# Reading a minibinder's interface with a DUF5615 protein

The starting design is an 88-residue helical minibinder that rests its third and fourth helices against the target, a DUF5615 domain-containing protein from Aurantimonadaceae.

Target sequence: MKALLDEGVPKTVALLLRELGLEAAKFPNAWKGLRNGDLLRRLGENGYDCLITCDKNLLQQQNTTGLEISVIVLPTQDIVKLSAIAESIAAAFVEVRPNLPLLIDQDGGIRRFSAGKAQKN

Starting design: QSSSSEIRRAASRFVEILARIAYRNSGLRELYEEFMSAVRNKRPSPEELAKAFRDILEELDDEEDLDIDPRELRSLAEAVQELIELAQ

Predicted starting complex, target first:
Amino acid sequence: MKALLDEGVPKTVALLLRELGLEAAKFPNAWKGLRNGDLLRRLGENGYDCLITCDKNLLQQQNTTGLEISVIVLPTQDIVKLSAIAESIAAAFVEVRPNLPLLIDQDGGIRRFSAGKAQKN
Amino acid sequence: QSSSSEIRRAASRFVEILARIAYRNSGLRELYEEFMSAVRNKRPSPEELAKAFRDILEELDDEEDLDIDPRELRSLAEAVQELIELAQ
């Protein structure tokens, strides 16, 4: 599985994952400003099959399962908090599939995305 | 009082790791020197230290060709987390 960190994710998360034996690419500077539909197209065209993002709305807006893209949603952009849950991010990385998008909470709990749950607003 | 000891240990660990990173990354030497000067002269509170350390982590995140051991990054973040907890 070839993962990309979304624009809003601290690039140093890639270093944290590498220590845990996992590889995720930093967001390319040339791709800054892409909207989610264009991003997902570029991701597939460049051989990525997983997106790690802080955008909680992406799964409601985009058919990532149909695009064969796995998605992990992080709870925060805060590198200190992300470091504290790095093992949970790694666990999600191992488990995630296009039809099993995963969300990680602030304490590292991993949950399946549910369209009905996303309607809590 | 014991919190003062814990604060000093966390800050010392962060500074020691940052010094090694700055030695390997010449673009970070000025950042390191400015931080050390501020700490020596201002005697920041734990909250001010945590904020300063967090700002440094953000500066590291902006570096394109950062030569850093992932374990060093983890230890920096852990020191910041410890300071945040001690400030509460």
């Amino acid at each position: 599985m070839k993962a990309l960190l979304d624009e809003g994710v601290p690039k140093t998360v890639a270093l944290l994952l590498r220590e845990l034996g996992l590889e995720a690419a930093k967001f390319p500077n040339a791709w800054k400003g892409l909207r989610n539909g264009d991003l997902l197209r570029r991701l597939g065209e460049n051989g990525y099959d997983c997106l790690i993002t802080c955008d909680k709305n992406l799964l409601q807006q985009q058919n990532t399962t149909g695009l064969e893209i796995s998605v992990i949603v992080l709870p925060t952009q805060d590198i200190v908090k992300l470091s504290a849950i790095a093992e949970s991010i790694a666990a999600a990385f191992v488990e995630v599939r296009p039809n099993l998008p995963l969300l990680i909470d602030q304490d590292g709990g991993i949950r399946r995305f549910s369209a009905g749950k996303a309607q809590k607003n | 009082q014991s919190s003062s000891s814990e604060i000093r240990r966390a800050a010392s660990r962060f500074v020691e790791i940052l010094a090694r990173i700055a030695y390997r990354n010449s673009g970070l030497r000025e950042l390191y020197e400015e931080f050390m000067s501020a700490v020596r002269n201002k005697r920041p509170s734990p909250e001010e230290l945590a904020k300063a350390f967090r700002d440094i982590l953000e500066e590291l995140d902006d570096e394109e060709d950062l030569d850093i051991d992932p374990r060093e990054l983890r230890s920096l973040a852990e020191a910041v987390q410890e300071l945040i907890e001690l400030a509460q």

On the binder's helix 3, Arg54 forms a salt bridge with target Asp78, Leu57 rests on target Ile79, and Asp61 hydrogen-bonds to the backbone of target Lys11 and Thr12. From helix 4, Pro70, Leu73 and Arg74 cover the target helix carrying Thr12, Leu15, Leu16 and Glu19.

All structures and binding changes here are computed, not measured. Each variant is made from and compared with the reference, the best design so far. Substitutions are always in the binder.

## 1. Leu57Val and Ile84Phe

Is this variant predicted to improve on the reference? No, it is a step backward. Val57 still touches target Ile79, and position 84 on helix 4 makes no lasting contact before or after. The shorter valine may fit less snugly, but the contacts offer no clear explanation.

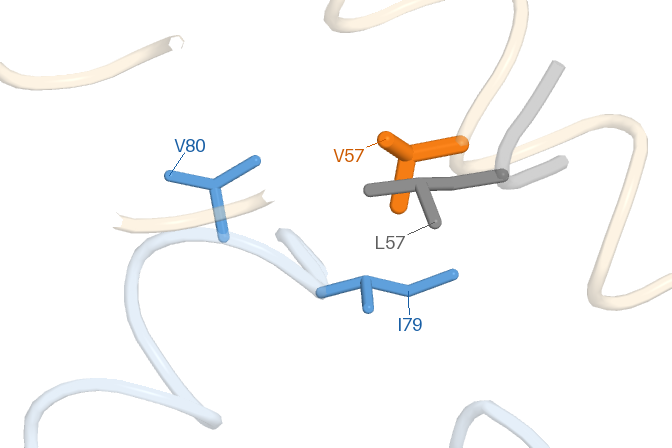
Leu57Val beside target Ile79 and Val80, with the old side chain gray, the new one orange and target residues blue. Dashes in these pictures mark polar contacts in a single prediction; the description keeps to bonds found in a majority of the models.

## 2. Leu57Val and Leu73Lys

Do these substitutions make a better binder? No, a far worse one is predicted, with no reliable placement on the target. Leu73 lies against target Thr12, Leu15 and Leu16, a largely nonpolar patch where lysine's charge is probably unwelcome, though Val57 may share the blame.

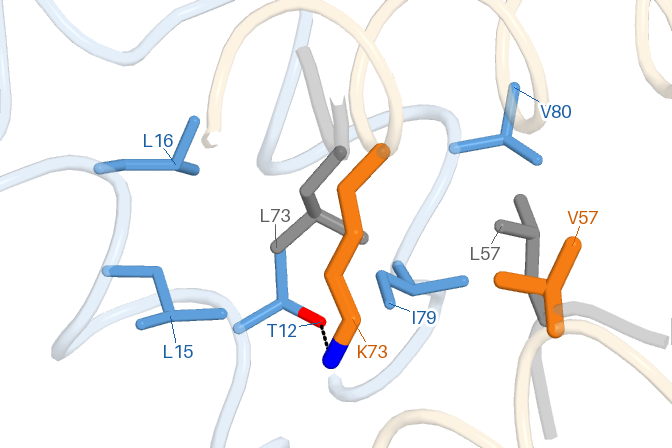
Leu73Lys and Leu57Val with target Thr12, Leu15, Leu16, Ile79 and Val80.

## 3. Leu66Ile and Ile84Glu

Is this variant predicted to bind more strongly or more weakly? More strongly, and it becomes the reference. Neither loop position 66 nor position 84 holds a steady contact, so the effect seems indirect. Asp61 now reaches target Ile79, while Arg74 trades its salt bridge with target Glu19 for a hydrogen bond to the backbone of target Ser83.

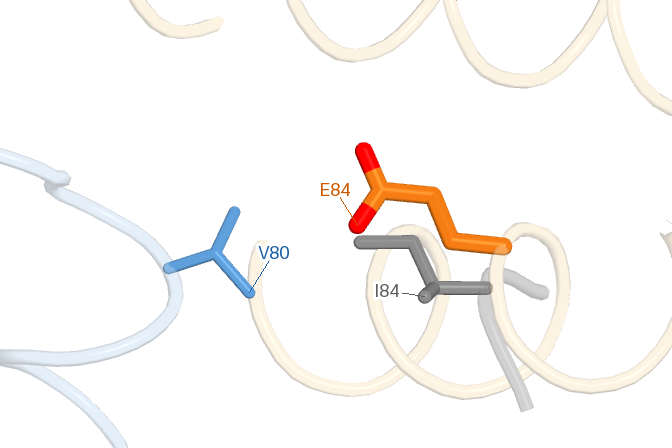
Ile84Glu with target Val80.

## 4. Arg71Tyr and Leu73Asp

Is this pair expected to enhance or reduce affinity? To reduce it sharply, leaving the binding pose uncertain. Tyrosine cannot keep the salt bridge that Arg71, on helix 4, makes with target Glu19 in the reference. Aspartate puts a charge where leucine meets target Thr12 and Leu16. Either could be costly.

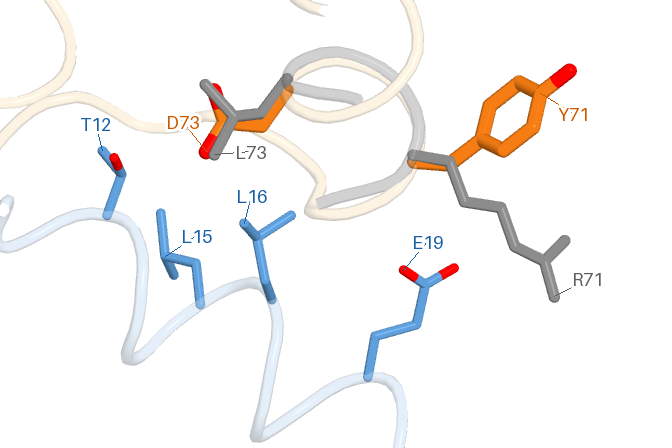
Leu73Asp and Arg71Tyr, laid onto the earlier design's pose, with target Thr12, Leu15, Leu16 and Glu19.

## 5. Glu58Gly and Pro70His

Does the prediction put this variant ahead of the reference? No, far behind. Pro70 sits against target Leu15 and Glu19, whereas the larger, more polar histidine keeps only Glu19. Position 58 just grazes target Ile79 either way, but glycine may loosen helix 3.

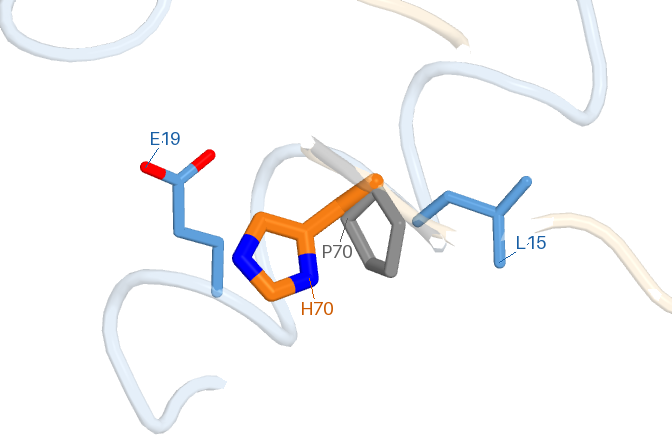
Pro70His with target Leu15 and Glu19.

## 6. Pro70Tyr and Arg71Ile

Do these changes improve predicted binding? No, they worsen it. Tyr70 leaves target Leu15 for Leu16, stays on Glu19 and hydrogen-bonds to target Glu87. Ile71 gives up the salt bridge to Glu19, and Arg74 comes off Leu16. The new contacts apparently fail to repay these losses.

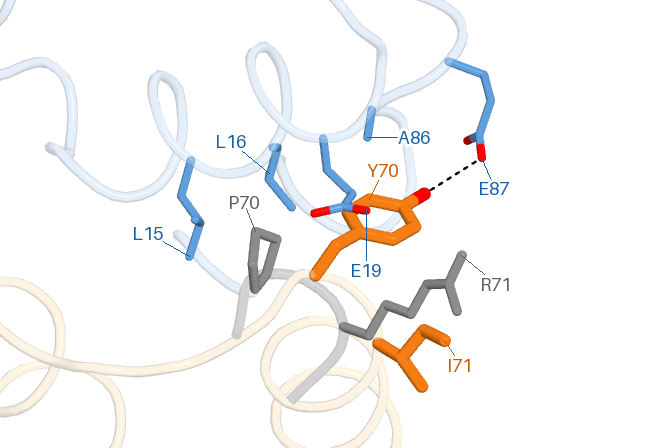
Pro70Tyr and Arg71Ile with target Leu15, Leu16, Glu19 and Glu87.

## 7. Ser4Leu and Arg54Lys

Is this a stronger or weaker binder? Neither: it is predicted to be about on par, and the reference stays. Lysine, positive like arginine, keeps both the salt bridge to target Asp78 and the contact with target Val80. Position 4, on helix 1, stays clear of the target.

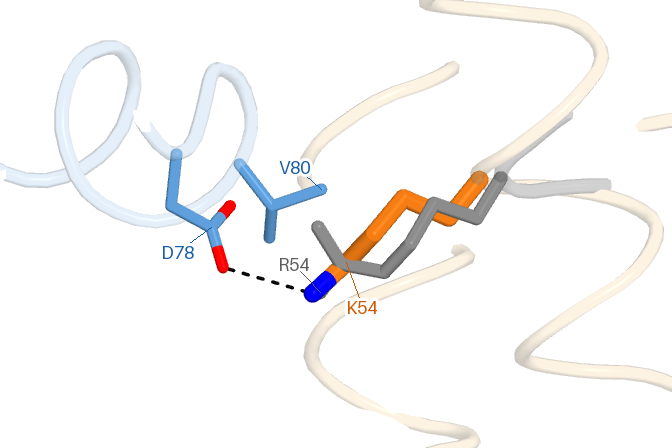
Arg54Lys with target Asp78 and Val80.

## 8. Asp61Thr and Ala77Tyr

Should we expect affinity to rise or fall? The prediction is a steep fall, with no dependable pose. Asp61 sits by target Pro10 at the start of a helix, where exposed backbone NH groups suit a carboxylate. Neutral threonine is probably a poor stand-in. Tyrosine also adds bulk on helix 4, where Ala77 only brushes target Val80 and Ser83.

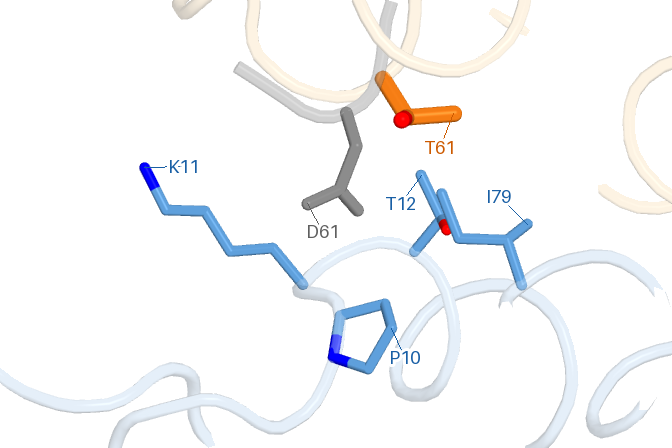
Asp61Thr, laid onto the earlier design's pose, with target Pro10, Lys11, Thr12 and Ile79.

## 9. Arg54Gly and Asp61Glu

Is this variant a predicted improvement? No, it is a long step backward, and its placement is uncertain. Glycine removes the side chain that pairs with target Asp78. Glutamate keeps Asp61's charge, but its extra carbon may overshoot the backbone of target Lys11 and Thr12. The two effects cannot be separated.

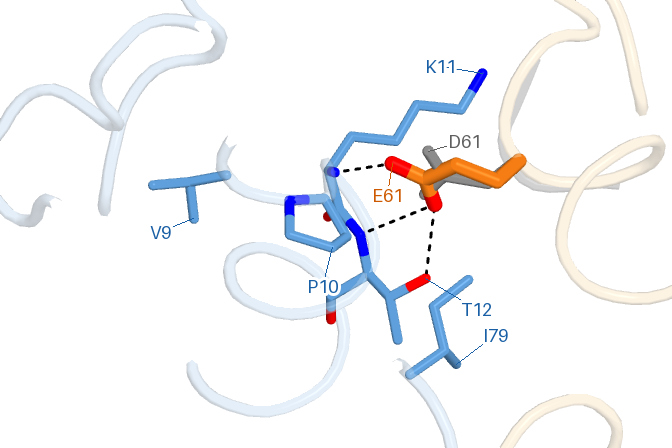
Asp61Glu with target Pro10, Lys11, Thr12 and Ile79.

## 10. Asp69Thr and Glu78Gly

Does this pair make a better binder? Yes, by prediction, and both substitutions are carried forward. Neither loop position 69 nor position 78 on helix 4 steadily touches the target. Elsewhere, Glu64 in the loop gains a salt bridge to target Lys26, and Arg74 leaves target Ser83 and regains Glu19. Removing two acids may help near the target's acidic residues.

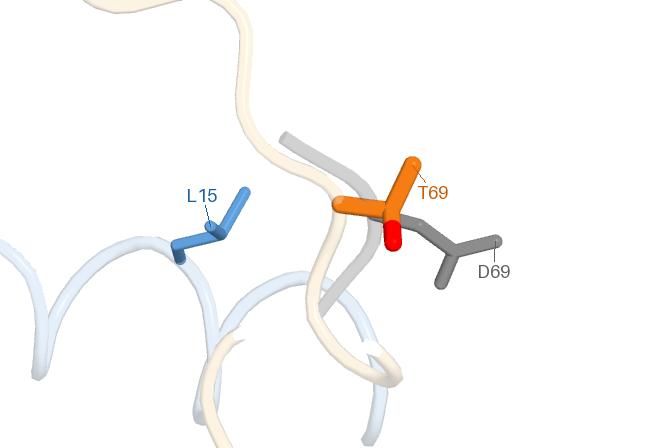
Asp69Thr with target Leu15.

## 11. Ile68Val and Arg74Ser

Is predicted binding stronger or weaker? Much weaker. Arg74 lies across target Leu16 and pairs with target Glu19 and Glu87, while short, neutral serine only skims Leu16 and Ser83. Loop position 68 stays at the fringe of target Leu15, and Glu64 loses target Lys26 and Asn29. The missing arginine is the likelier cause.

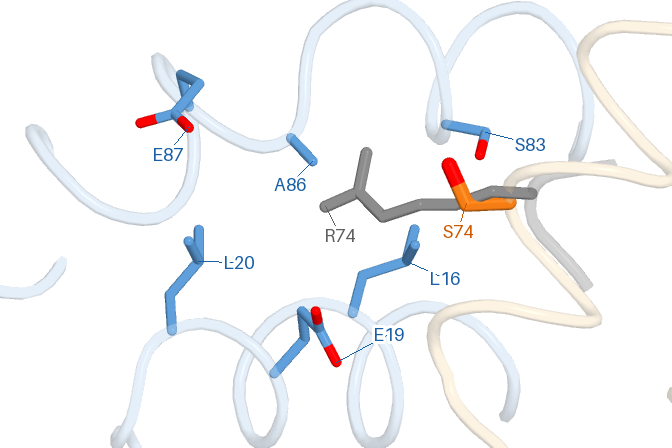
Arg74Ser with target Leu16, Glu19, Ser83 and Glu87.

## 12. Glu64Lys and Leu73Trp

Are these substitutions expected to enhance or reduce affinity? To reduce it. Reversing the charge at 64 loses the salt bridge to target Lys26 and the hydrogen bond to target Asn29. Trp73 keeps target Thr12 and trades Leu16 for Leu15, Ile79 and a hydrogen bond to Ser83. Touching more residues does not ensure a better design.

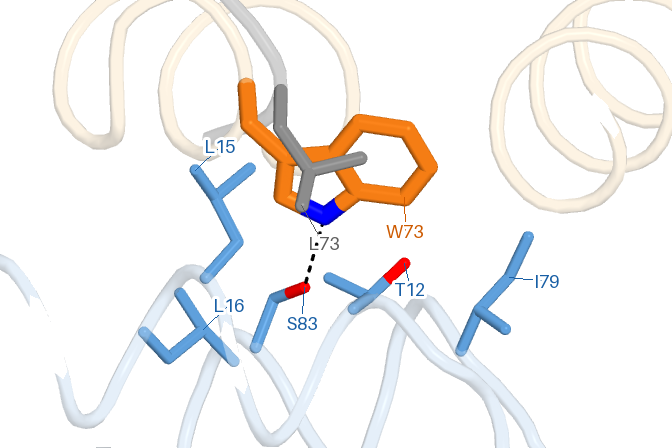
Leu73Trp with target Thr12, Leu15, Leu16, Ile79 and Ser83.

## 13. Leu73Asp and Gln81Tyr

Is this variant predicted to beat the reference? No, it falls far short. Asp73 hydrogen-bonds to target Thr12 and touches Leu15 but abandons Leu16, and Asp61 loses one of its bonds to Thr12. On helix 4, Tyr81 rests on target Val80 as glutamine does, so suspicion again falls on a charge at 73.

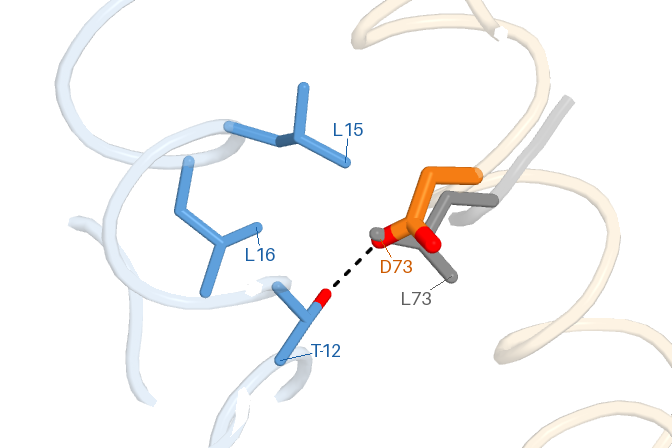
Leu73Asp with target Thr12, Leu15 and Leu16.

## 14. Asp61Tyr and Arg74Asn

Do these changes make a better binder? No, the predicted result is far worse, without a trustworthy pose. A bulky ring replaces the carboxylate bonded to target Lys11 and Thr12, and asparagine lacks the charge for salt bridges with target Glu19 and Glu87. Both probably contribute.

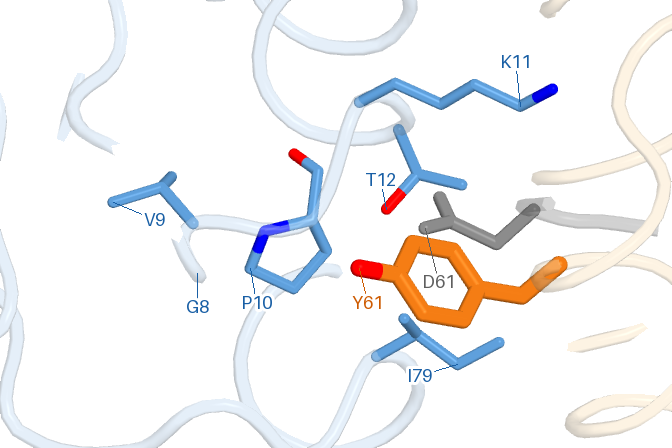
Asp61Tyr with target Pro10, Lys11, Thr12 and Ile79.

## 15. Asp61Arg and Glu64Asn

Is this variant modelled as stronger or weaker? Far weaker. Arg61 bonds to the backbone of target Gly8, Lys11 and Gln77 but loses Thr12. Asn64 hydrogen-bonds to target Lys11 and Lys26, giving up the salt bridge and target Asn29. Neutral hydrogen bonds and a positive side chain seem poor replacements for acids beside these lysines.

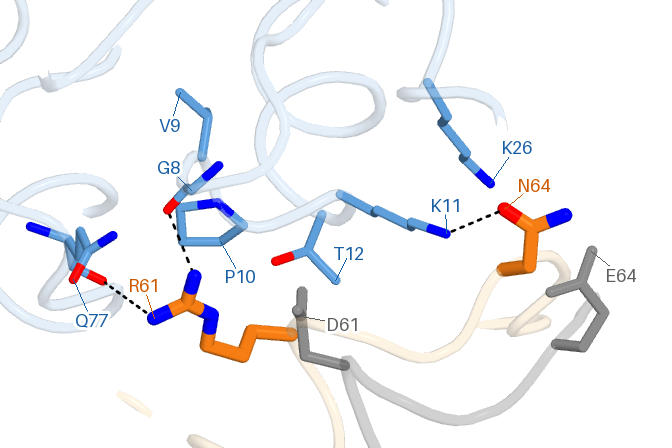
Asp61Arg and Glu64Asn with target Gly8, Lys11, Thr12, Lys26 and Gln77.

## 16. Glu47Arg and Leu73Val

Is affinity expected to go up or down? Up, making this the reference. Val73 keeps leucine's contacts with target Thr12 and Leu16, and Asp61 returns to target Ile79. Position 47 on helix 3 has no steady contact with either side chain. Valine may fit more neatly, or the charge reversal may help from a distance.

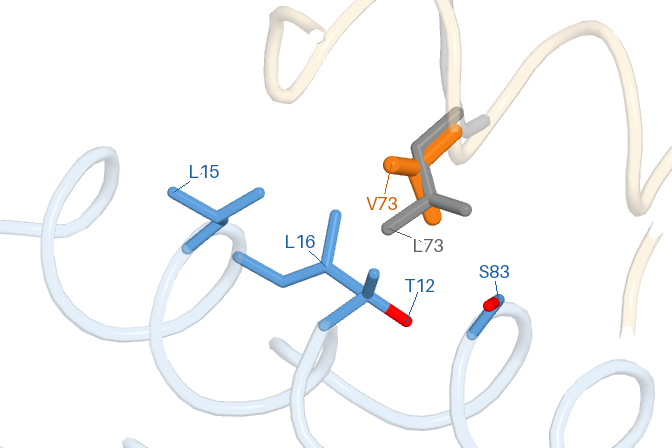
Leu73Val with target Thr12, Leu15, Leu16 and Ser83.

## 17. Arg54Lys and Pro70Ala

Is this variant predicted to improve on the reference? No, the two are roughly equal, and the reference stays. Lys54 again holds target Asp78 and Val80. Alanine touches target Leu15 and Glu19 as proline does, suggesting that compactness matters more here than proline's ring.

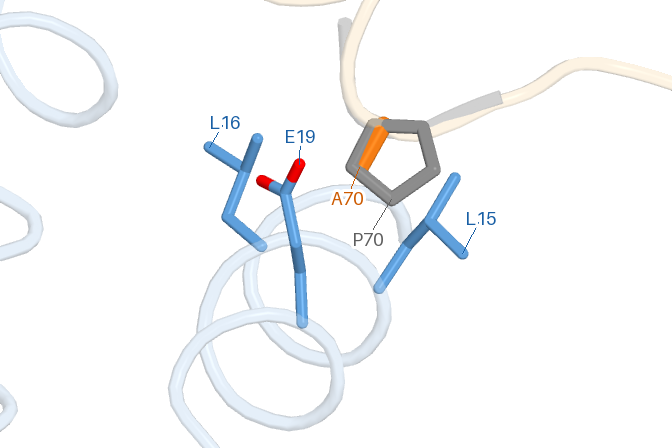
Pro70Ala with target Leu15, Leu16 and Glu19.

## The resulting design

The best design is variant 16, which carries Glu47Arg, Leu66Ile, Asp69Thr, Leu73Val, Glu78Gly and Ile84Glu. It is predicted to bind far better than the start, with a confidently modelled interface, although Val73 is the only substituted residue in steady contact with the target.

Final design: QSSSSEIRRAASRFVEILARIAYRNSGLRELYEEFMSAVRNKRPSPRELAKAFRDILEELDDEEDIDITPREVRSLAGAVQELEELAQ

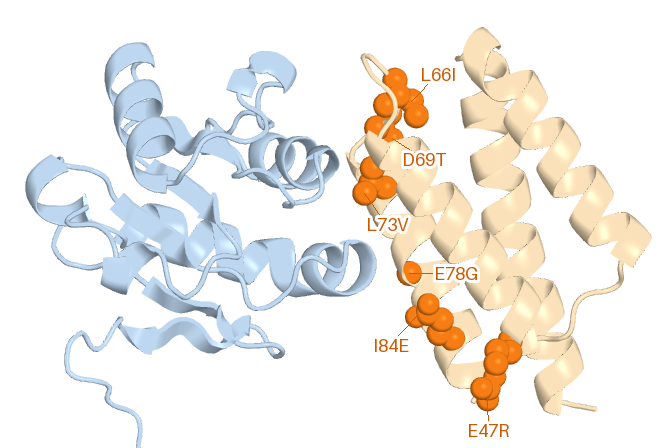
The final complex, with the target pale blue, the binder pale orange and the side chains that differ from the start as orange spheres.

## What this target wants

The predictions favor aspartate at binder position 61, against the backbone of target Lys11 and Thr12, and arginine at 74, spanning target Leu16 and Glu19. They favor a modest aliphatic side chain at 73, valine or leucine, and a compact one at 70, proline or alanine. Either arginine or lysine serves at 54, opposite target Asp78. Leu57 on target Ile79 and Glu64 near target Lys26 and Asn29 appear worth keeping, and the binder's Val80 and Gln81 complete the interface at target Val80.

The predictions disfavor a charge or tryptophan at 73, aromatic rings at 70, short neutral residues at 74 and every replacement tried at 61. Since substitutions come in pairs throughout, each preference is an inference from the overall pattern.